Biochemist: The target is a PilZ domain-containing protein from Myxococcia: MQDIRSRKRQRRRYRVTVGPASWFTTDVCSGGFGTELMRVLPVRTVVEGSIHVKGTEVPFAGKVAWARPGEWRLNLRGRMGVHFTRIAPELAQLLDAGGDMSRAV

The starting design is a 76-residue minibinder: MKEYLVIYFDKETGNSLRVTIEAKDIYEVAKIFLEVARMAGLNKKFIEALVDGNVELFEPGKPKEINGVIIYTIEQ

Here is the predicted structure of the unmutated complex.
């Protein structure tokens, strides 16, 4: 039976590093995160990066699962969702627990 | 459709990036990676080279270098 907490997205703002870029999440869970970007990536693009959670760096690889482009002429940000394709399970639990490993168990 | 792993390394800054792109050919890889490069704020001279249509930078199987940037593309 799936752990409902690992599937429930939490509205938390963490910094994500992808190469020289920084993104900020709009929601996270053990399965992935959402973010807002001026320039979104095409669906199925896979990126590698890390998420910074209360002093812990969580390395990941993730695939763009959905994307809604913004409109640069109207200064409207795009949105996209990323599903993890590689992340250590114990670190993924940190995302469900909001950075408190004592609650991940 | 094919999967291409694109590895980018900027010798000047040490910035690196690994991206897997689904594309029909390297022309489409270059188009998508230009979007990645603009989003991530990669080396400006490299971005200009992509805008100018230097698609051969993404030829699979051997590293290519331009303006201090190394690109290595692997067809998976």
């Amino acid at each position: 039976m799936q752990d409902i907490r690992s599937r429930k997205r939490q509205r938390r703002r963490y910094r994500v590093t992808v190469g020289p870029a920084s993104w900020f999440t709009t929601d996270v869970c053990s399965g992935g995160f959402g973010t807002e970007l001026m320039r979104v990536l095409p669906v199925r693009t896979v990126v590698e990066g890390s998420i910074h959670v209360k002093g812990t760096e969580v390395p990941f690889a993730g695939k763009v699962a959905w994307a809604r482009p913004g409109e640069w002429r109207l200064n409207l940000r795009g949105r996209m969702g990323v599903h993890f394709t590689r992340i250590a399970p114990e670190l993924a639990q940190l995302l469900d627990a909001g950075g408190d490993m004592s609650r991940a168990v | 459709m094919k999967e291409y792993l694109v590895i980018y390394f900027d010798k000047e800054t040490g910035n690196s990036l690994r991206v897997t792109i689904e594309a029909k050919d390297i022309y489409e890889v270059a188009k998508i990676f230009l979007e990645v490069a603009r989003m991530a704020g990669l080396n400006k001279k490299f971005i200009e080279a992509l805008v100018d249509g230097n698609v051969e930078l993404f030829e699979p199987g051997k590293p290519k270098e331009i303006n201090g940037v190394i690109i290595y593309t692997i067809e998976q």

How does it sit?

Structural biologist: Every structure and binding effect here is computed rather than measured. The binder's second strand runs along a target strand, with Thr20 making a backbone hydrogen bond to target Val46. Binder Arg18 and Glu22 form salt bridges with target Glu48 and Arg44. The binder's first helix lies across target Pro20, Trp23, Arg39, Leu41 and Pro42.

Biochemist: The first step is V36M, where the binder's helix touches target Leu41. Does it favour binding?

Structural biologist: It is predicted to disfavour binding strongly, and no reliable pose emerges. Methionine may be too long for this spot. The starting design remains the parent sequence.

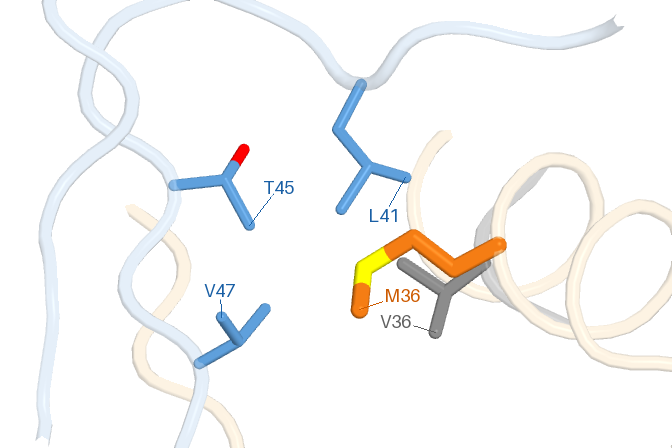
V36M overlaid on the parent's pose near target Leu41, Thr45 and Val47, with the old side chain gray, the new one orange and target residues blue. Only one of the repeated predictions is pictured each time, with dashes for its possible hydrogen bonds; the text follows the consensus of the predictions, so the two can differ.

Biochemist: Ala40, in the same helix, touches target Pro20. If I order A40L, should I expect better or worse binding?

Structural biologist: Far better, by prediction. Leucine reaches target Val18, Ala21, Trp23 and Leu41, probably filling a hydrophobic hollow that alanine leaves empty. Binder Val19, Glu22 and Val36 also gain contacts with target Val47, Lys63 and Pro42, respectively. This becomes the parent sequence.

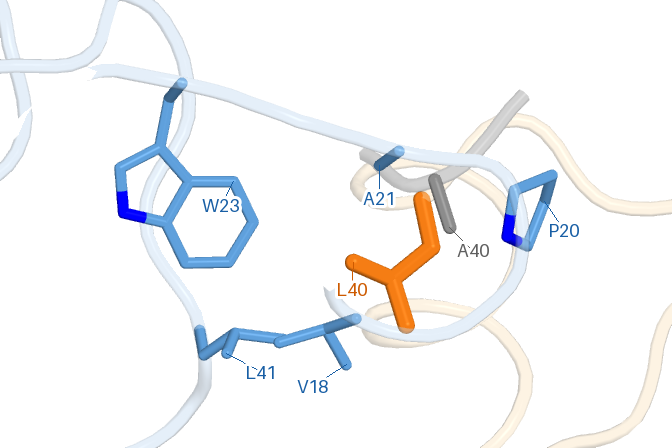
A40L with target Val18, Pro20, Ala21, Trp23 and Leu41.

Biochemist: Binder Arg38 now only grazes target Arg39, and Leu50, in the second helix, has no steady contact. Does R38Y/L50I undermine the parent sequence?

Structural biologist: Yes, severely in the prediction, leaving no dependable pose. This step alone cannot say which swap is responsible.

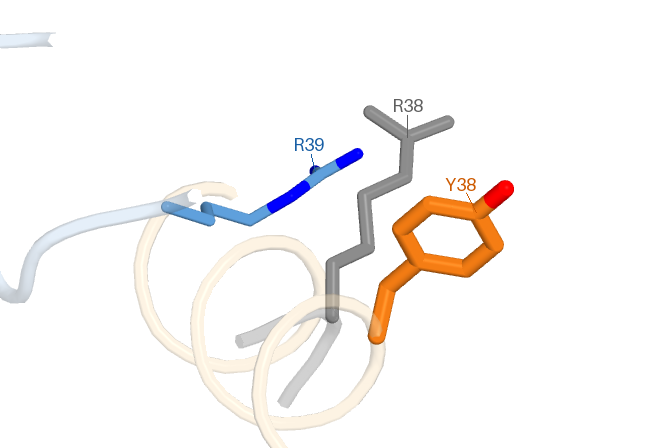
R38Y overlaid on the parent's pose beside target Arg39.

Biochemist: Binder Thr20 hydrogen-bonds to target Val46 and rests against it. Which binds more tightly, T20V or the parent sequence?

Structural biologist: The parent is predicted to, by far. Valine keeps both interactions, though the salt bridge from binder Glu22 to target Lys63 goes. The two side chains are similar in shape, so the hydroxyl may matter, but the contacts don't show how.

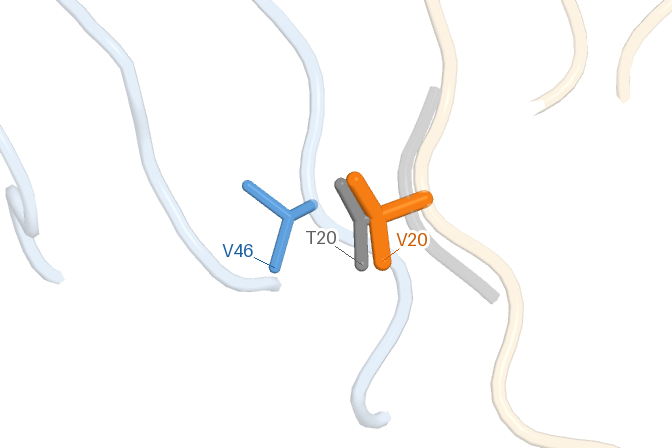
T20V beside target Val46.

Biochemist: I need something at least as good as the parent sequence. Does V36I, where valine touches target Leu41 and Pro42, clear that bar?

Structural biologist: No, its predicted binding falls far short. Isoleucine trades target Pro42 for Thr45, binder Leu40 loses target Leu41, and the bridge to target Lys63 disappears. Even one extra carbon seems to crowd this site.

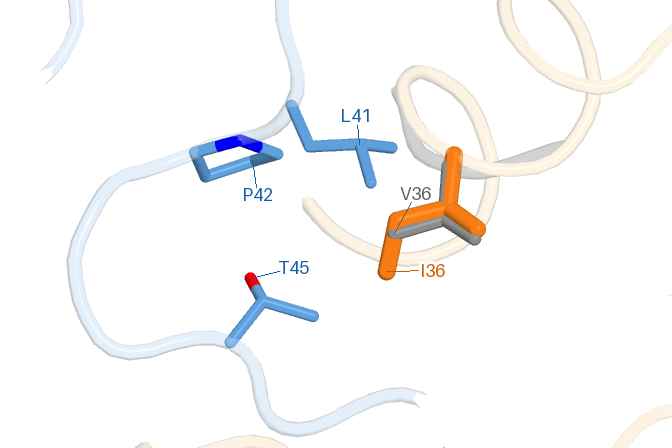
V36I with target Leu41, Pro42 and Thr45.

Biochemist: R38K/L42E changes the binder arginine skimming target Arg39 and a loop leucine on target Pro20. Is that favourable?

Structural biologist: It is predicted to be unfavourable. Lysine puts its positive charge close to target Arg39, while glutamate still meets Pro20. Binder Leu40 gains target Pro20 but loses Val18, and binder Val19 and Val36 each lose a contact. Charge repulsion or poorer nonpolar packing could be the cause.

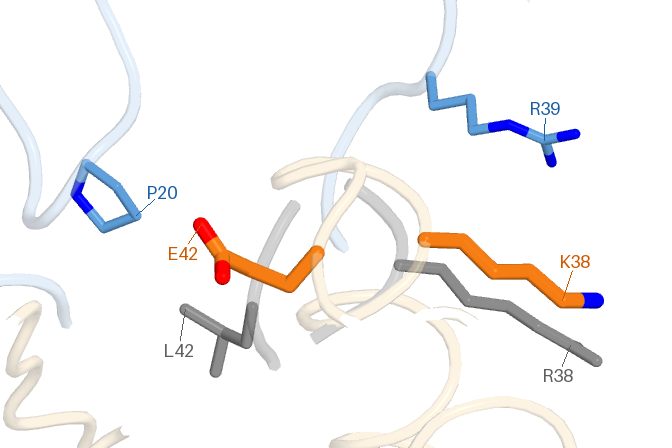
R38K/L42E with target Pro20 and Arg39.

Biochemist: Binder Arg18 lies against target Glu48, and Leu40 occupies the hollow by target Trp23. Would R18Y/L40E bind better or worse?

Structural biologist: Much worse, as modelled, with no trustworthy pose. Burying a carboxylate among hydrophobic residues is a plausible cause, though removing the positive charge near target Glu48 could contribute.

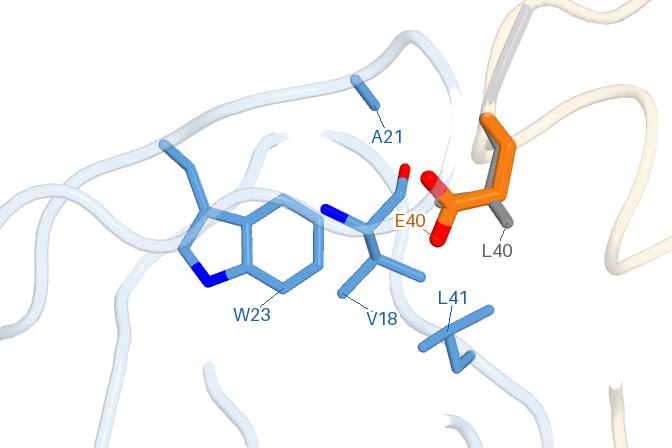
L40E overlaid on the parent's pose among target Val18, Ala21, Trp23 and Leu41.

Biochemist: I32T/L40M changes that same leucine and the helix isoleucine on target Pro42. Does it undermine the parent sequence?

Structural biologist: Yes, the computed loss is large. Threonine still touches target Pro42, but methionine keeps only target Val18 and Trp23. The gains at binder Val19, Glu22 and Val36 vanish too. Methionine may fill the hollow less well, or threonine may offer too little nonpolar surface.

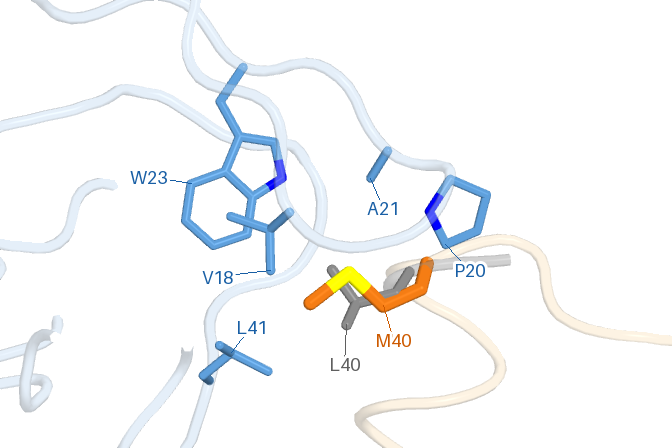
L40M with target Val18, Pro20, Ala21, Trp23 and Leu41.

Biochemist: Binder Ile32 sits on target Pro42, and Arg38 brushes target Arg39. Which binds more tightly, I32L/R38Y or the parent sequence?

Structural biologist: The variant is predicted to. Leucine keeps target Pro42 and tyrosine lies against Arg39, although the Lys63 bridge and binder Leu40's contact with target Leu41 lapse. An aromatic ring can pack against arginine without repulsion, and leucine suits a helix, so either could help. Both carry forward into the new parent sequence.

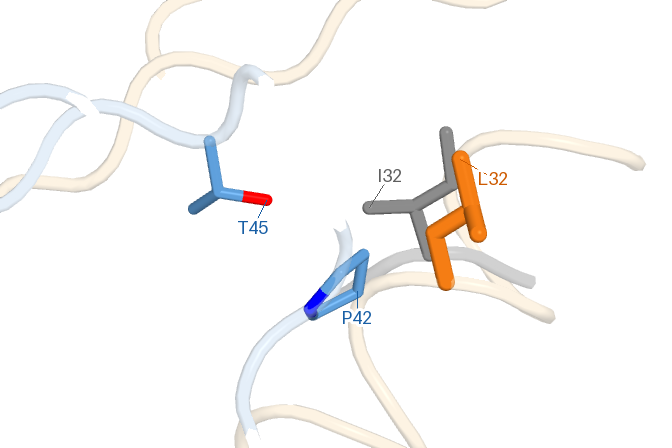
I32L with target Pro42 and Thr45.

Biochemist: Binder Val51, in the second helix, and Tyr72, in the fourth strand, have no steady target contact. Does V51R/Y72E at least equal the parent sequence?

Structural biologist: Yes, it matches it in predicted binding. Neither new residue engages the target, which probably explains the tolerance. The parent stays.

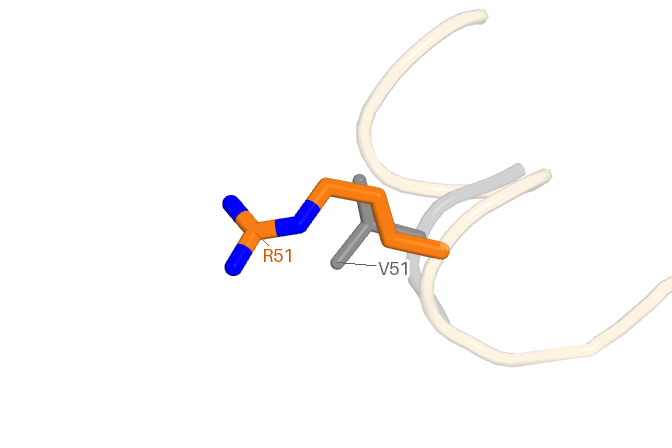
V51R, with no target residue near enough to draw.

Biochemist: What about L50I alone, at another binder position without steady target contact? Does it favour binding?

Structural biologist: The prediction is strongly against it, and no convincing pose forms. Contacts don't explain this; perhaps branching near the backbone disturbs the binder's helix or core. It suggests L50I could also account for the loss with R38Y/L50I.

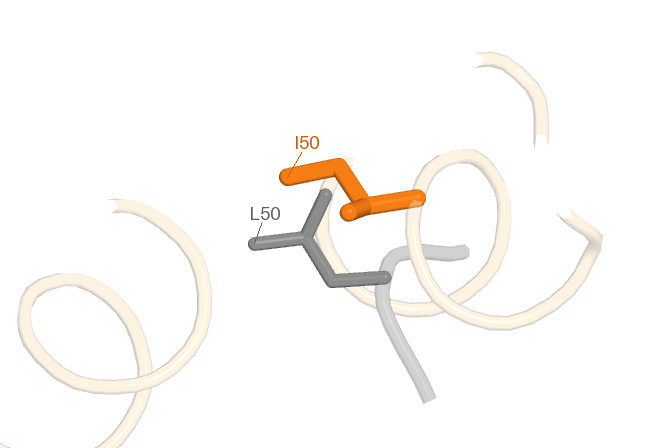
L50I, with no target residue within drawing range.

Biochemist: Binder Glu22 forms a salt bridge with target Arg44, and loop residue Gly41 grazes target Pro20. Would ordering E22Y/G41R get me better or worse binding?

Structural biologist: Worse, the prediction says. Tyrosine hardly reaches target Arg44, and the new arginine only skims Pro20. The lost salt bridge is a likely cost, but replacing glycine could also strain the loop.

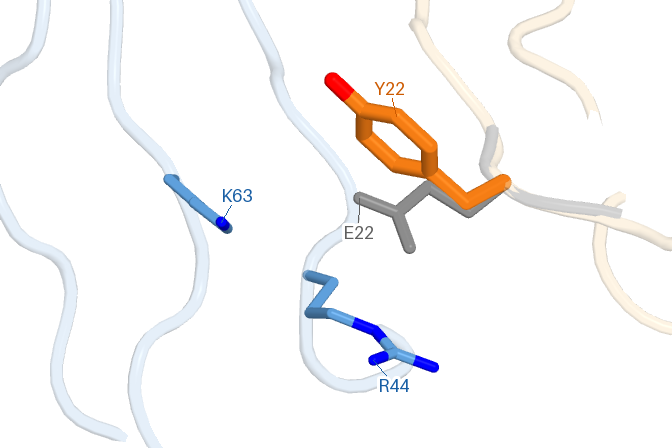
E22Y with target Arg44 and Lys63.

Biochemist: Binder Met39, in the first helix, touches target Trp23, Arg39, Val40 and Leu41. Does M39L undermine that?

Structural biologist: Yes, predicted binding drops sharply. Leucine exchanges target Trp23 for Leu37 and keeps the others. Methionine's longer, flexible chain probably reaches the tryptophan ring in a way leucine cannot.

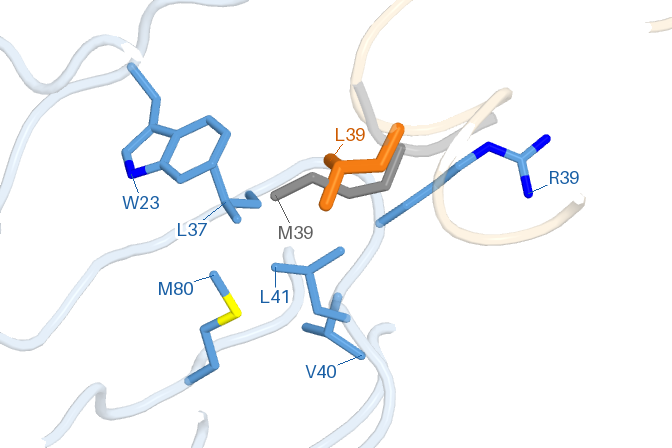
M39L with target Trp23, Leu37, Arg39, Val40, Leu41 and Met80.

Biochemist: Binder Val51 has no steady target partner. Which binds more tightly, V51R alone or the parent sequence?

Structural biologist: They look equivalent in the prediction. Arginine finds no partner either, consistent with a position outside the interface. The swap is not kept.

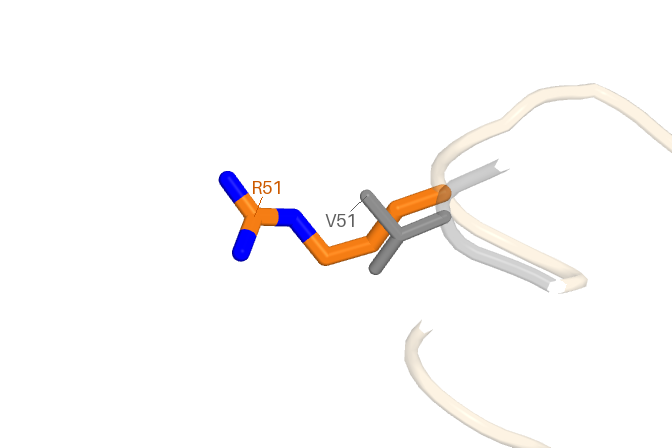
V51R, with no target residue close enough to show.

Biochemist: Binder Glu22 pairs with target Arg44, and Leu32 rests on target Pro42. Does E22D/L32I measure up to the parent sequence?

Structural biologist: No, it is predicted to fall well short. Aspartate scarcely touches target Arg44, isoleucine only brushes Pro42 and Thr45, and binder Val19 loses target Val47. Aspartate seems too short for the salt bridge, but the return to isoleucine may share the blame.

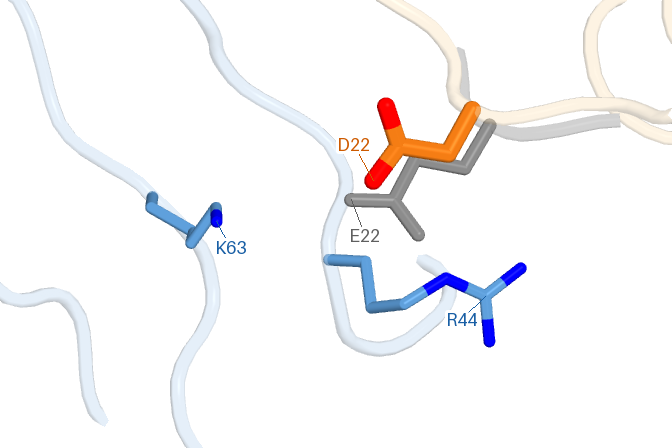
E22D with target Arg44 and Lys63.

Biochemist: Binder Arg18 lies against target Glu48. Does R18K favour or disfavour binding?

Structural biologist: Neither, as computed. Lysine only grazes target Val46, Val47 and Glu48, so keeping a positive charge nearby may be enough. The parent sequence retains arginine.

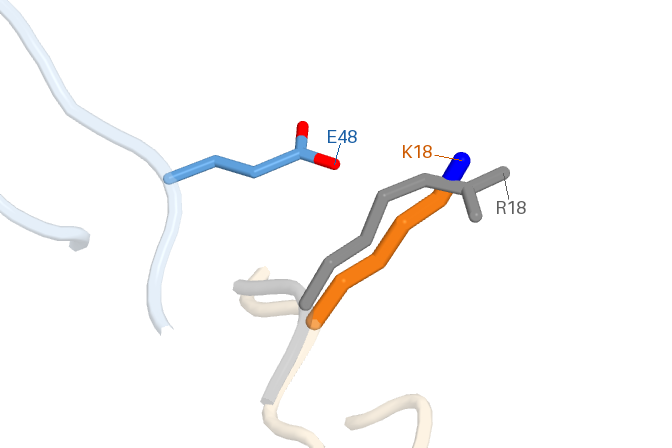
R18K beside target Glu48.

Biochemist: Binder Val19, in the second strand, touches target Val47, and Val36 touches target Leu41 and Pro42. Should V19F/V36T bind better or worse?

Structural biologist: Predicted binding is far worse, with no credible pose. Phenylalanine may be too bulky, or threonine too polar for its hydrophobic neighbours; the two effects can't be separated.

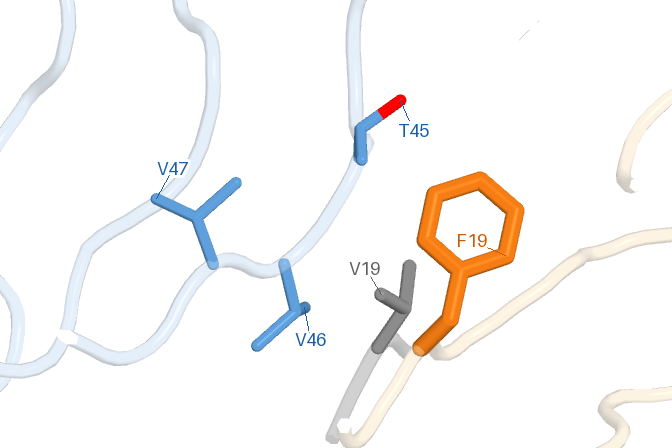
V19F overlaid on the parent's pose near target Thr45, Val46 and Val47.

Biochemist: Binder Met1 has no steady contact, while Val36 sits on target Leu41 and Pro42. Does M1F/V36I undermine the parent sequence?

Structural biologist: Yes, predicted binding weakens. Phenylalanine makes no lasting contact. Isoleucine keeps both of valine's partners, but binder Glu35 loses target Pro42. Given the earlier V36I result, crowding is the likelier cause.

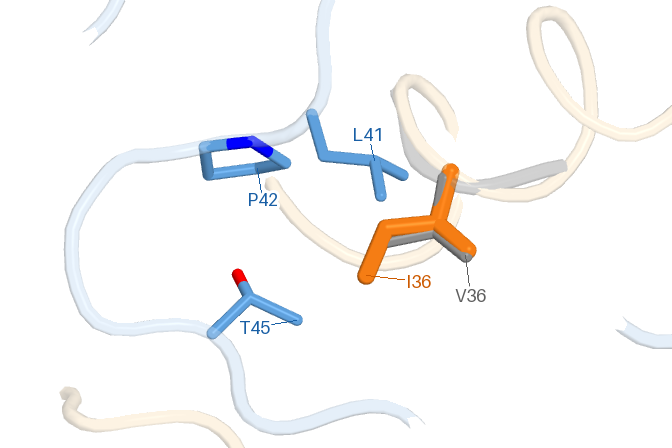
V36I with target Leu41, Pro42 and Thr45.

Biochemist: Which design comes out best overall?

Structural biologist: The one carrying I32L/R38Y/A40L, which has a confidently modelled interface and is predicted to bind far better than the start: MKEYLVIYFDKETGNSLRVTIEAKDIYEVAKLFLEVAYMLGLNKKFIEALVDGNVELFEPGKPKEINGVIIYTIEQ

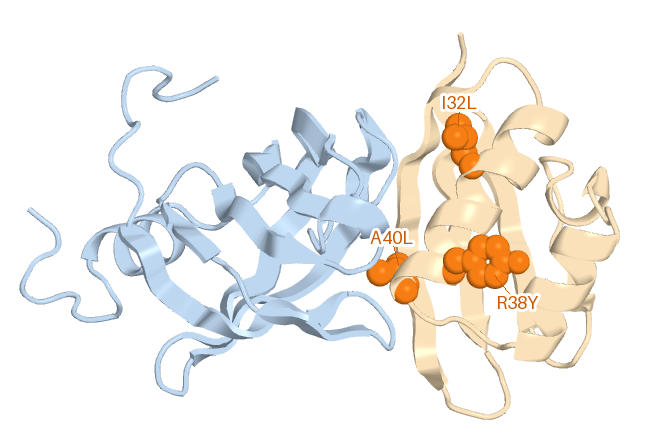
The final complex, with the target pale blue, the binder pale orange and side chains that differ from the start as orange spheres.

Biochemist: So what does this target want from a binder?

Structural biologist: The predictions favour a closely fitted hydrophobic helix beside a paired strand. On the binder's helix, that means leucine at 40 against target Val18, Ala21 and Trp23, methionine at 39 reaching Trp23, and compact valine at 36 on Leu41 and Pro42. Leucine at 32 on target Pro42 and tyrosine at 38 on target Arg39 are favoured as a pair.

On the binder's strand, they favour threonine at 20 against target Val46 and glutamate at 22, long enough to reach target Arg44. Arginine or lysine serves at 18, near target Glu48. Valine at 19 and the loop's leucine at 42 are worth keeping, though neither is tested alone.

The predictions argue against larger residues at binder position 36 and, less directly, against charge in the hydrophobic hollow or a positive residue facing target Arg39. Binder positions 51 and 72 tolerate the charges tried, but conservative-looking swaps are no guarantee of safety: T20V, M39L and L50I each bring a large predicted loss, the last without any steady target contact to lose.